# Mutating a nanobody against a phenylacetic acid degradation protein

The starting design is a 122-residue nanobody (VHH) modelled against the strands and neighbouring loops of a phenylacetic acid degradation protein from Bacteroidota. All structures and binding outcomes here are computed predictions, not measurements.

Target sequence: MEDRLKRLEQILKKDRFANHNEIRLVSVGIGTAVAEMPVSEKHLNGVNIIQGGALFTLADFAFAAASNSHGRIAVATQANITFFKGISSGKLTAVAKELNSGKTLSHYSVDIVDEKGVKIAYFTGAAFLKGEY

Starting nanobody: DVQLVESGGGSVQAGGSLRLSCAASGRTSSIFVMAWFRQAPGKEREFVVAIIREVGYASYADSVKGRFTISVDNAKDTVYLQMNSLKPEDTAVYYCAAGDPDNVYSEEDYYWGLGTQVTVSS

Folding the sequences together gives this model.
Amino acid sequence: MEDRLKRLEQILKKDRFANHNEIRLVSVGIGTAVAEMPVSEKHLNGVNIIQGGALFTLADFAFAAASNSHGRIAVATQANITFFKGISSGKLTAVAKELNSGKTLSHYSVDIVDEKGVKIAYFTGAAFLKGEY
Amino acid sequence: DVQLVESGGGSVQAGGSLRLSCAASGRTSSIFVMAWFRQAPGKEREFVVAIIREVGYASYADSVKGRFTISVDNAKDTVYLQMNSLKPEDTAVYYCAAGDPDNVYSEEDYYWGLGTQVTVSS
Repeated sequence: MEDRLKRLEQILKKDRFANHNEIRLVSVGIGTAVAEMPVSEKHLNGVNIIQGGALFTLADFAFAAASNSHGRIAVATQANITFFKGISSGKLTAVAKELNSGKTLSHYSVDIVDEKGVKIAYFTGAAFLKGEY
Repeated sequence: DVQLVESGGGSVQAGGSLRLSCAASGRTSSIFVMAWFRQAPGKEREFVVAIIREVGYASYADSVKGRFTISVDNAKDTVYLQMNSLKPEDTAVYYCAAGDPDNVYSEEDYYWGLGTQVTVSS
């Protein structure tokens, strides 16, 4: 189990799109993950608030970490994000947790919060569970 | 509703340490985040630290990083703030705050304690 999580961490650190956005994996556990992303000029939209796609990318990264933490390949089948509040700076934290895991389908939520714990966005994702890795 | 009670404030010389406690009561199972804020005389309230209870992840203001440590005892619904290497500029009323996952869209949505005074003399 510990070795599996360490392998997952190494794979996630090689995510080029996440790295380009400066997304960092803080921790991963069984059915859980924490990731963070600093907000800088490259993340802002044309009215100088965080771009919705940047929020989605952060949440999806945490979701991938959490959903793949059981030693089975998890392939995303649905994702939804709700945006609560715009920001233009600071650091965002994504907290993924398992809502349900059946034989073939699993469901996760991701809360994105600012440094004070104020909610910025909420993401839900469903994954199809395949063979072991 | 949630009630928050701070304790552990007091006076200390610069370089000293204090440990603050914040005990939550009431509907504590709904608390997602617990935080400390502080307010010095004539200044606006400022953020010190927050911890996400479920995962134990803490975020610190730059002015206290390396000197302050937050911890949580989820069984007692209590957070602690260990304050080391205290400086006169740390003098303030320290407020405990707690946020509900359904309602934390701004600091105004937090439940707030009444505060505890910390005085650091040179």

Numbering is sequential along each chain and follows no antibody scheme. The binder's CDR1 and CDR2 cover the strands: F32 rests on target V113, I52 on V95, V55 on V34, and Y57 on V26 and T93, while E54 forms a salt bridge with target K97. CDR3 and framework residue F47 meet the target loop around K116 and K119.

Each trial mutates the incumbent, the best design so far, and is compared with it.

## Trial 1: I52T

In CDR2, I52 lies against target V95. With threonine there, the modelled interaction gets much weaker. The variant cannot be placed reliably on the target, but a likely cause is that a smaller, polar side chain is a poor partner for valine.

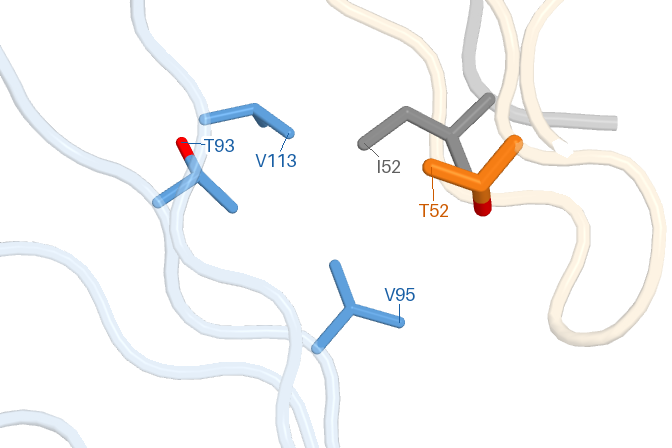
I52T near target T93, V95 and V113, with the old side chain in gray, the new one in orange and target residues in blue. Dashes in these pictures mark polar contacts in a single prediction; only those that persist from model to model count as bonds in the text.

## Trial 2: Y110P

Y110 in CDR3 hydrogen bonds to the backbone of target K116. The proline variant ranks lower and is dropped. Its binding geometry is uncertain. Proline removes the aromatic ring and restricts the backbone, and either change could unsettle CDR3.

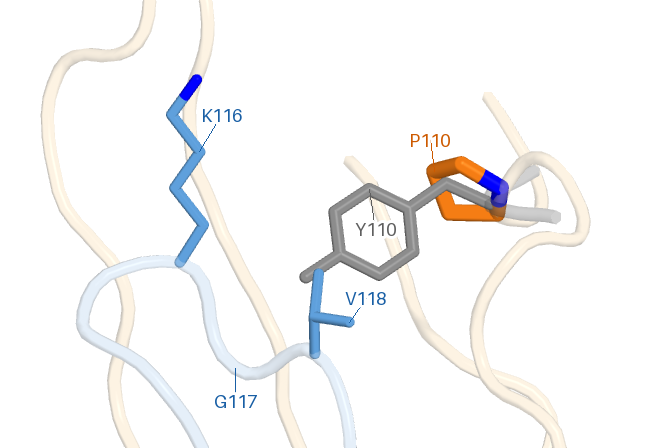
Y110P beside target K116, G117 and V118.

## Trial 3: Y110F

This mutation removes the hydroxyl from Y110, the hydrogen bond partner of the target K116 backbone. It is expected to enhance affinity, and the variant becomes the incumbent.

F110 settles against target V118. Elsewhere, binder V33 gains contact with target G117, and binder P101 loses its backbone hydrogen bond to K119. Nonpolar packing by the ring seems to be worth more here than the tyrosine's hydrogen bond.

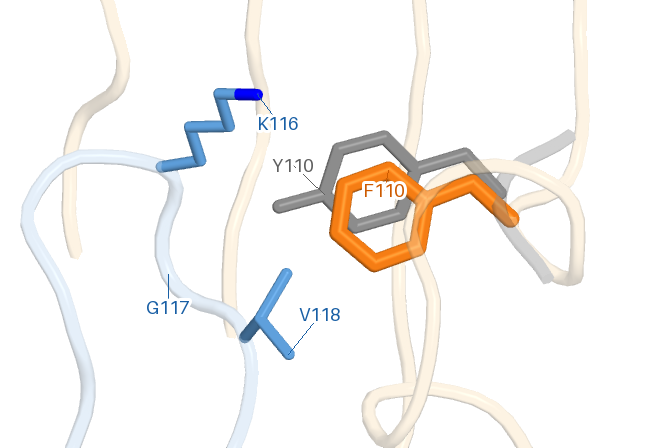
Y110F with target K116, G117 and V118.

## Trial 4: F32L

In the incumbent, F32 of CDR1 lies across target D111 and V113. The leucine variant scores far below it.

L32 touches target V95 instead. In CDR3, P101 regains its hydrogen bond to target K119, while V104 stops packing against that lysine. A shorter, branched side chain probably cannot cover the surface that the flat ring spans.

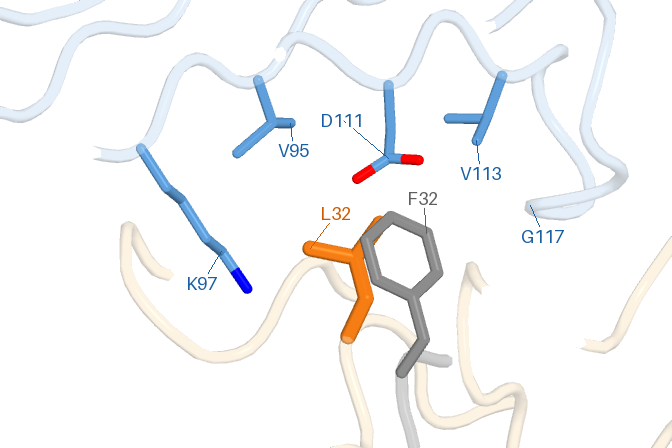
F32L among target V95, K97, D111 and V113.

## Trial 5: Y57L

Y57 in CDR2 contacts target V26, E36 and T93 and hydrogen bonds to E36 and K91. Leucine is predicted to reduce affinity, so tyrosine stays.

Of those contacts, L57 keeps only T93. Binder V104 also shifts its packing from target K119 to V118, and P101 hydrogen bonds to K119. Tyrosine likely suits this mixed surface because it offers a ring for packing and a hydroxyl for the charged residues.

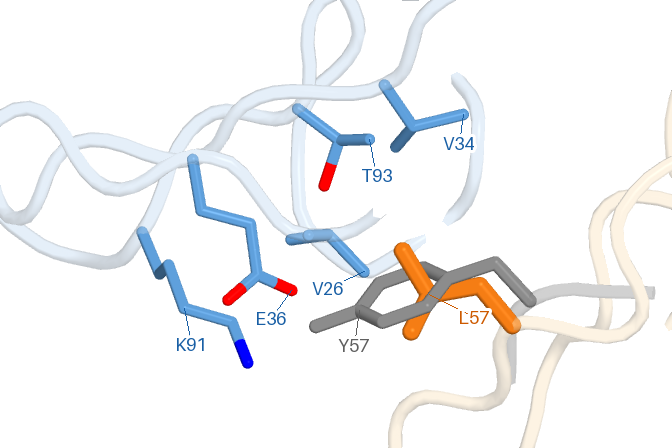
Y57L near target V26, E36, K91 and T93.

## Trial 6: F32K

Lysine replaces the F32 ring that covers target D111 and V113. The design ranks far lower, and no dependable binding mode emerges. Although lysine could in principle pair with D111, losing the ring and putting a charge beside V113 probably costs more.

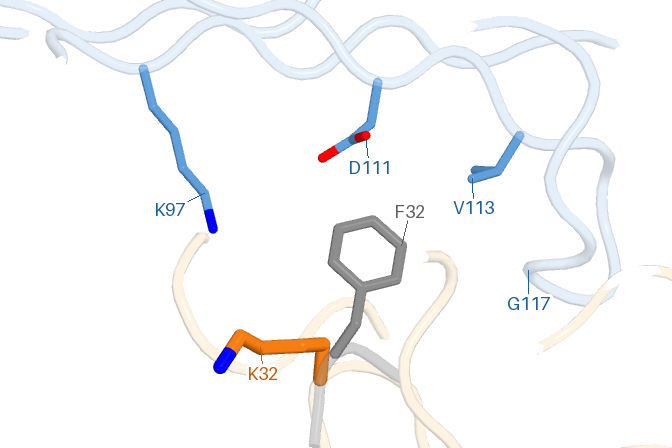
F32K with target K97, D111, V113 and G117.

## Trial 7: F32M

F32, still resting on target D111 and V113, becomes methionine. The modelled interaction gets weaker, and phenylalanine is retained.

M32 keeps both contacts and adds target V95. As with leucine, binder P101 gains a hydrogen bond to target K119 and V104 loses its packing there. Methionine's nonpolar reach may explain why it costs less than leucine or lysine, while its flexibility may make it a poorer fit than a rigid ring.

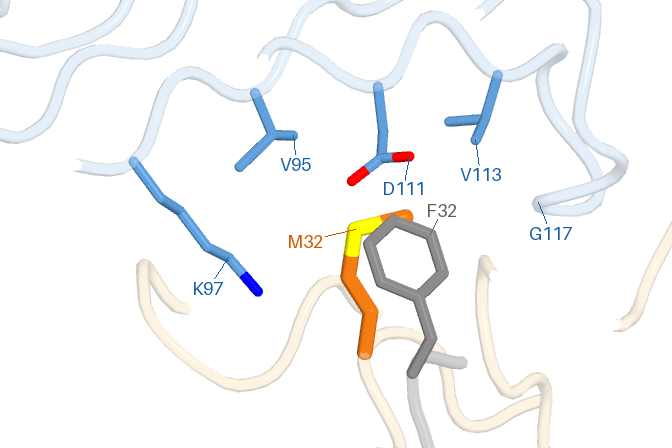
F32M among target V95, K97, D111 and V113.

## Trial 8: A50Y/I52V/V104Y/Y105H

In CDR2, A50 touches target K116 and I52 touches V95. In CDR3, V104 packs against target K119 and shares a backbone hydrogen bond with it, while Y105 contacts F84 and K119. The variant with all four mutations scores above the incumbent and replaces it.

Y50 spreads over target V113, E115, K116 and G117, and V52 still meets V95. Y104 lies on target V118 and K119 without the backbone bond, and H105 keeps only F84. Binder V55 gains contact with target T32 and Y57 a hydrogen bond to T93, while binder V33 and S59 lose their packing on G117 and E115. The broad coverage by Y50 is a plausible contributor, but no mutation can be credited separately.

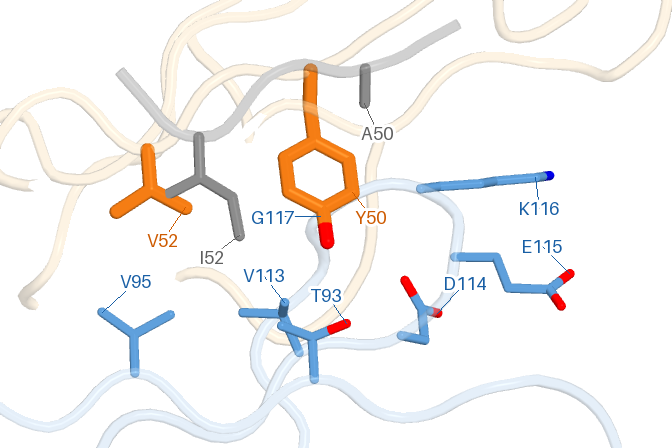
A50Y and I52V with target T93, V95 and the stretch from V113 to G117.

## Trial 9: F32I/Y50H/S59A/E107Q

Binder F32 now contacts target V95, D111 and V113, and Y50 covers V113 and E115 through G117. Binder S59 only grazes target K91 and E115, while E107 forms a salt bridge with K116. Together, these mutations are expected to reduce affinity sharply, and none is kept.

The prediction yields no trustworthy arrangement of the complex. Losing the ring at 32 fits the earlier results there, but the smaller ring at 50 or the missing charge at 107 could also matter.

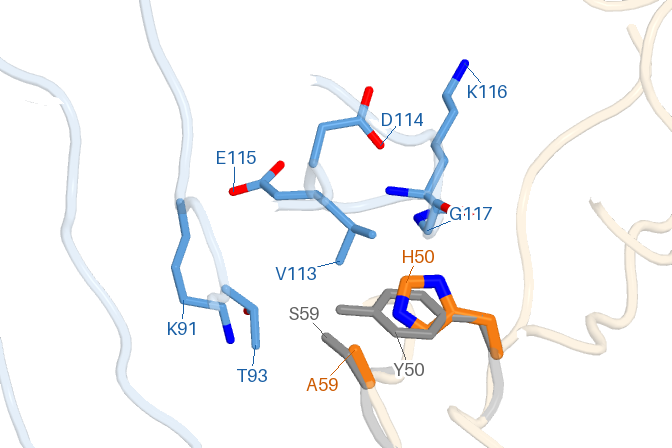
Y50H and S59A, overlaid on the earlier design's pose, near target K91, T93, E115 and K116.

## Trial 10: F110D

F110 sits against target V118. Aspartate in its place makes the modelled interaction far weaker and leaves the nanobody's placement unresolved. A short, charged side chain is presumably hard to accommodate against this nonpolar spot.

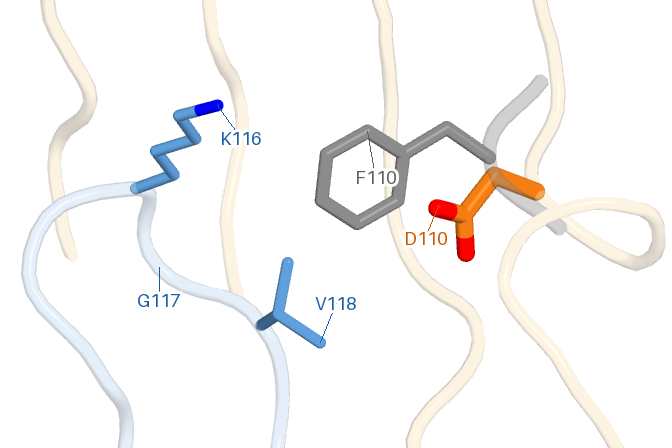
F110D next to target K116, G117 and V118.

## Trial 11: S106W

S106 in CDR3 makes only glancing contact with target V118. The tryptophan variant ranks lower and is set aside. W106 does pack against V118, but binder H105 loses its contact with target F84, which suggests that the bulky ring displaces its neighbour.

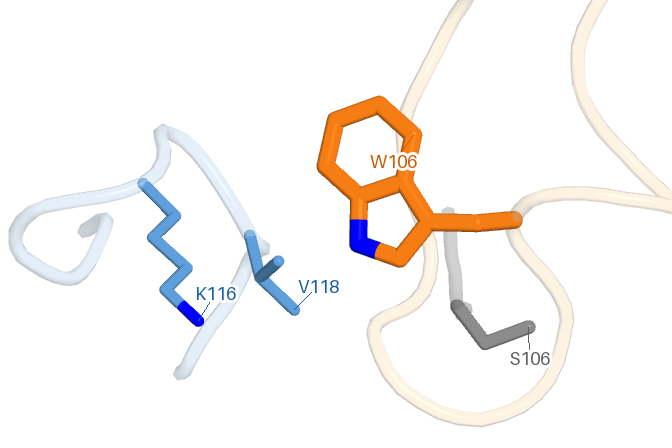
S106W near target K116 and V118, with the old binder overlaid on the new pose.

## Trial 12: Y104F

Y104 rests on target V118 and K119. Without its hydroxyl, the design scores below the incumbent. F104 keeps both contacts and even adds a backbone hydrogen bond with K119, so the contacts do not explain the decline.

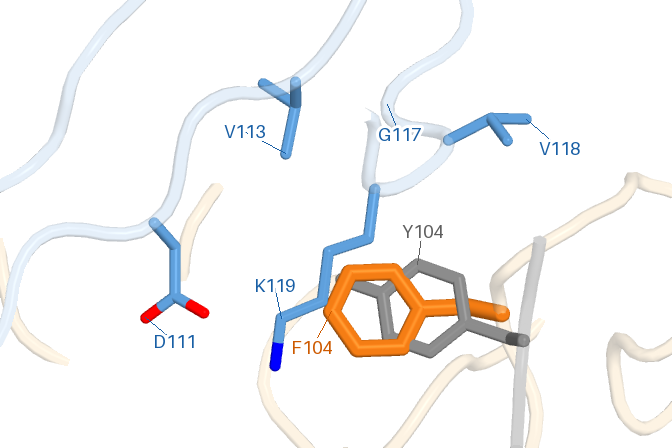
Y104F with target D111, V113, V118 and K119.

## Trial 13: P101D

P101 in CDR3 just brushes target K119. With aspartate, the modelled interaction gets stronger, and the mutation is carried forward.

D101 makes a backbone hydrogen bond to K119. That bond also appears in several lower-ranking variants, so it is unlikely to be the whole explanation. A freer backbone and a negative charge near the lysine may both help.

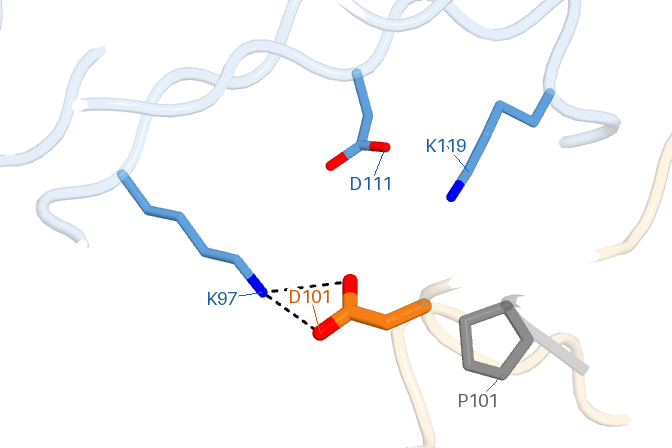
P101D near target K97, D111 and K119.

## Trial 14: D102K

The adjacent binder residue, D102, has only marginal contact with target K119. Reversing its charge is expected to enhance affinity, and this variant becomes the incumbent.

K102 itself has no consistent contact with the target. Elsewhere, binder Y50 gains a hydrogen bond to target T93, H105 gains a backbone hydrogen bond to K85, and E107 packs against K116, while D101 loses its backbone bond to K119. The benefit appears indirect, perhaps because CDR3 settles differently without adjacent negative charges at 101 and 102.

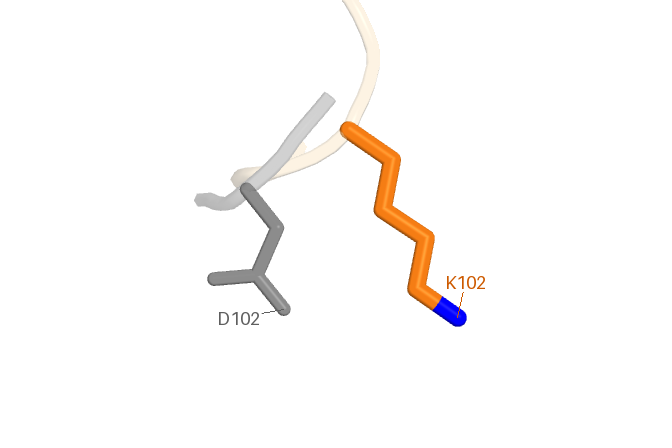
D102K, with the old binder overlaid on the new pose and no target residue near enough to draw.

## Trial 15: F110M

Methionine replaces the F110 ring that leans on target V118. The design ranks lower, so phenylalanine remains.

M110 finds no stable partner on the target. Binder D101 and Y104 gain hydrogen bonds to target K119 and G117, respectively, but binder F37 loses contact with K116, Y104 loses F84, and Y50 loses its bond to T93. A flexible chain seems less able than a ring to hold this part of the interface in place.

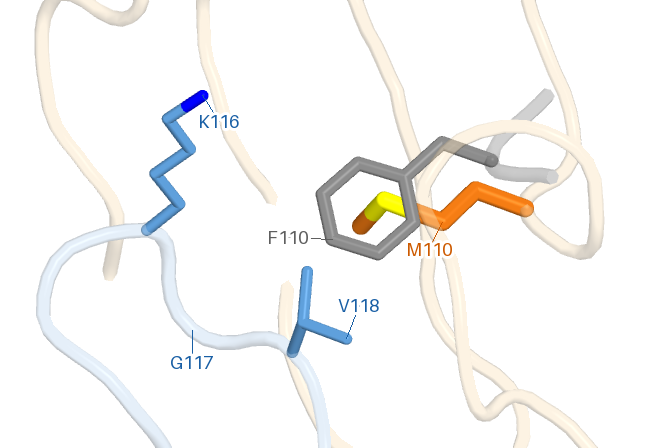
F110M beside target K116, G117 and V118.

## Trial 16: F110W

F110, on target V118, is enlarged to tryptophan. Predicted affinity is essentially unchanged, and the incumbent stays.

W110 covers target G117 as well as V118. Binder F37 and F47 lose their packing on K116 and E115, respectively, and Y50 loses its bond to T93. The wider local contact may be offset by these losses.

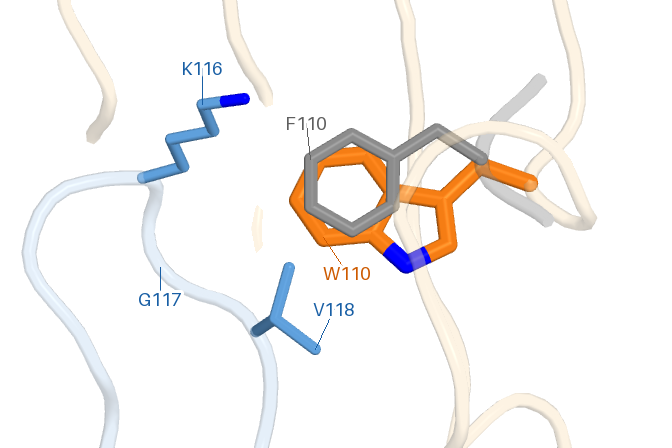
F110W with target K116, G117 and V118.

## Final design: A50Y/I52V/P101D/D102K/V104Y/Y105H/Y110F

The best design comes from trial 14 and includes the mutations kept in trials 3, 8 and 13. It ranks far higher than the starting nanobody, and its interface is predicted with confidence.

Final nanobody: DVQLVESGGGSVQAGGSLRLSCAASGRTSSIFVMAWFRQAPGKEREFVVYIVREVGYASYADSVKGRFTISVDNAKDTVYLQMNSLKPEDTAVYYCAAGDDKNYHSEEDFYWGLGTQVTVSS

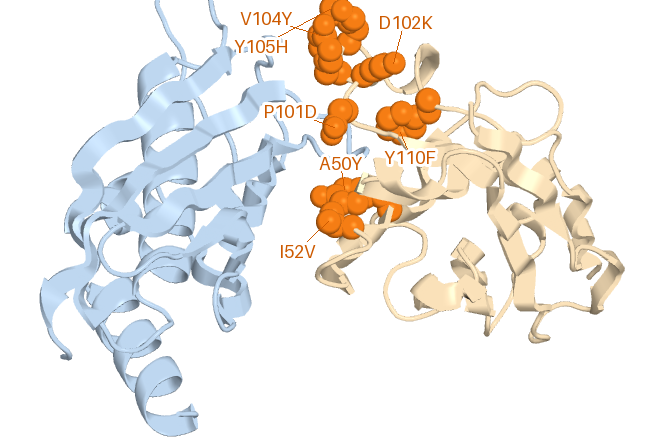
The whole final complex, with the target in pale blue, the binder in pale orange and side chains that differ from the start as orange spheres.

## What this target wants from a binder

On the target's strands, the predictions favor aromatic and nonpolar side chains. Phenylalanine is the best residue tried at binder position 32, where it covers target D111, V113 and K119. Isoleucine or valine at 52 meets target V95, and tyrosine at 57 combines packing with hydrogen bonds to target E36, K91 and T93. Binder V55 adds packing and E54 pairs with target K97, although neither is varied.

Along the target's loops, the predictions favor an aromatic ring at binder position 110 against V118, with phenylalanine and tryptophan about equal. Tyrosine is preferred to phenylalanine at 104, which lies on target F84 and K119. Binder Y50 spans target E115 through G117, and framework F37 and F47 contact K116, though their individual contributions are untested. Acidic binder residues D101 and E107 form salt bridges with target K119 and K116, while lysine is favored over aspartate at 102 despite lacking a steady contact.

The predictions disfavor removing the rings at 32, 57 or 110, adding tryptophan's bulk at 106, and placing polar or charged side chains against the target's valines, as I52T, F32K and F110D would.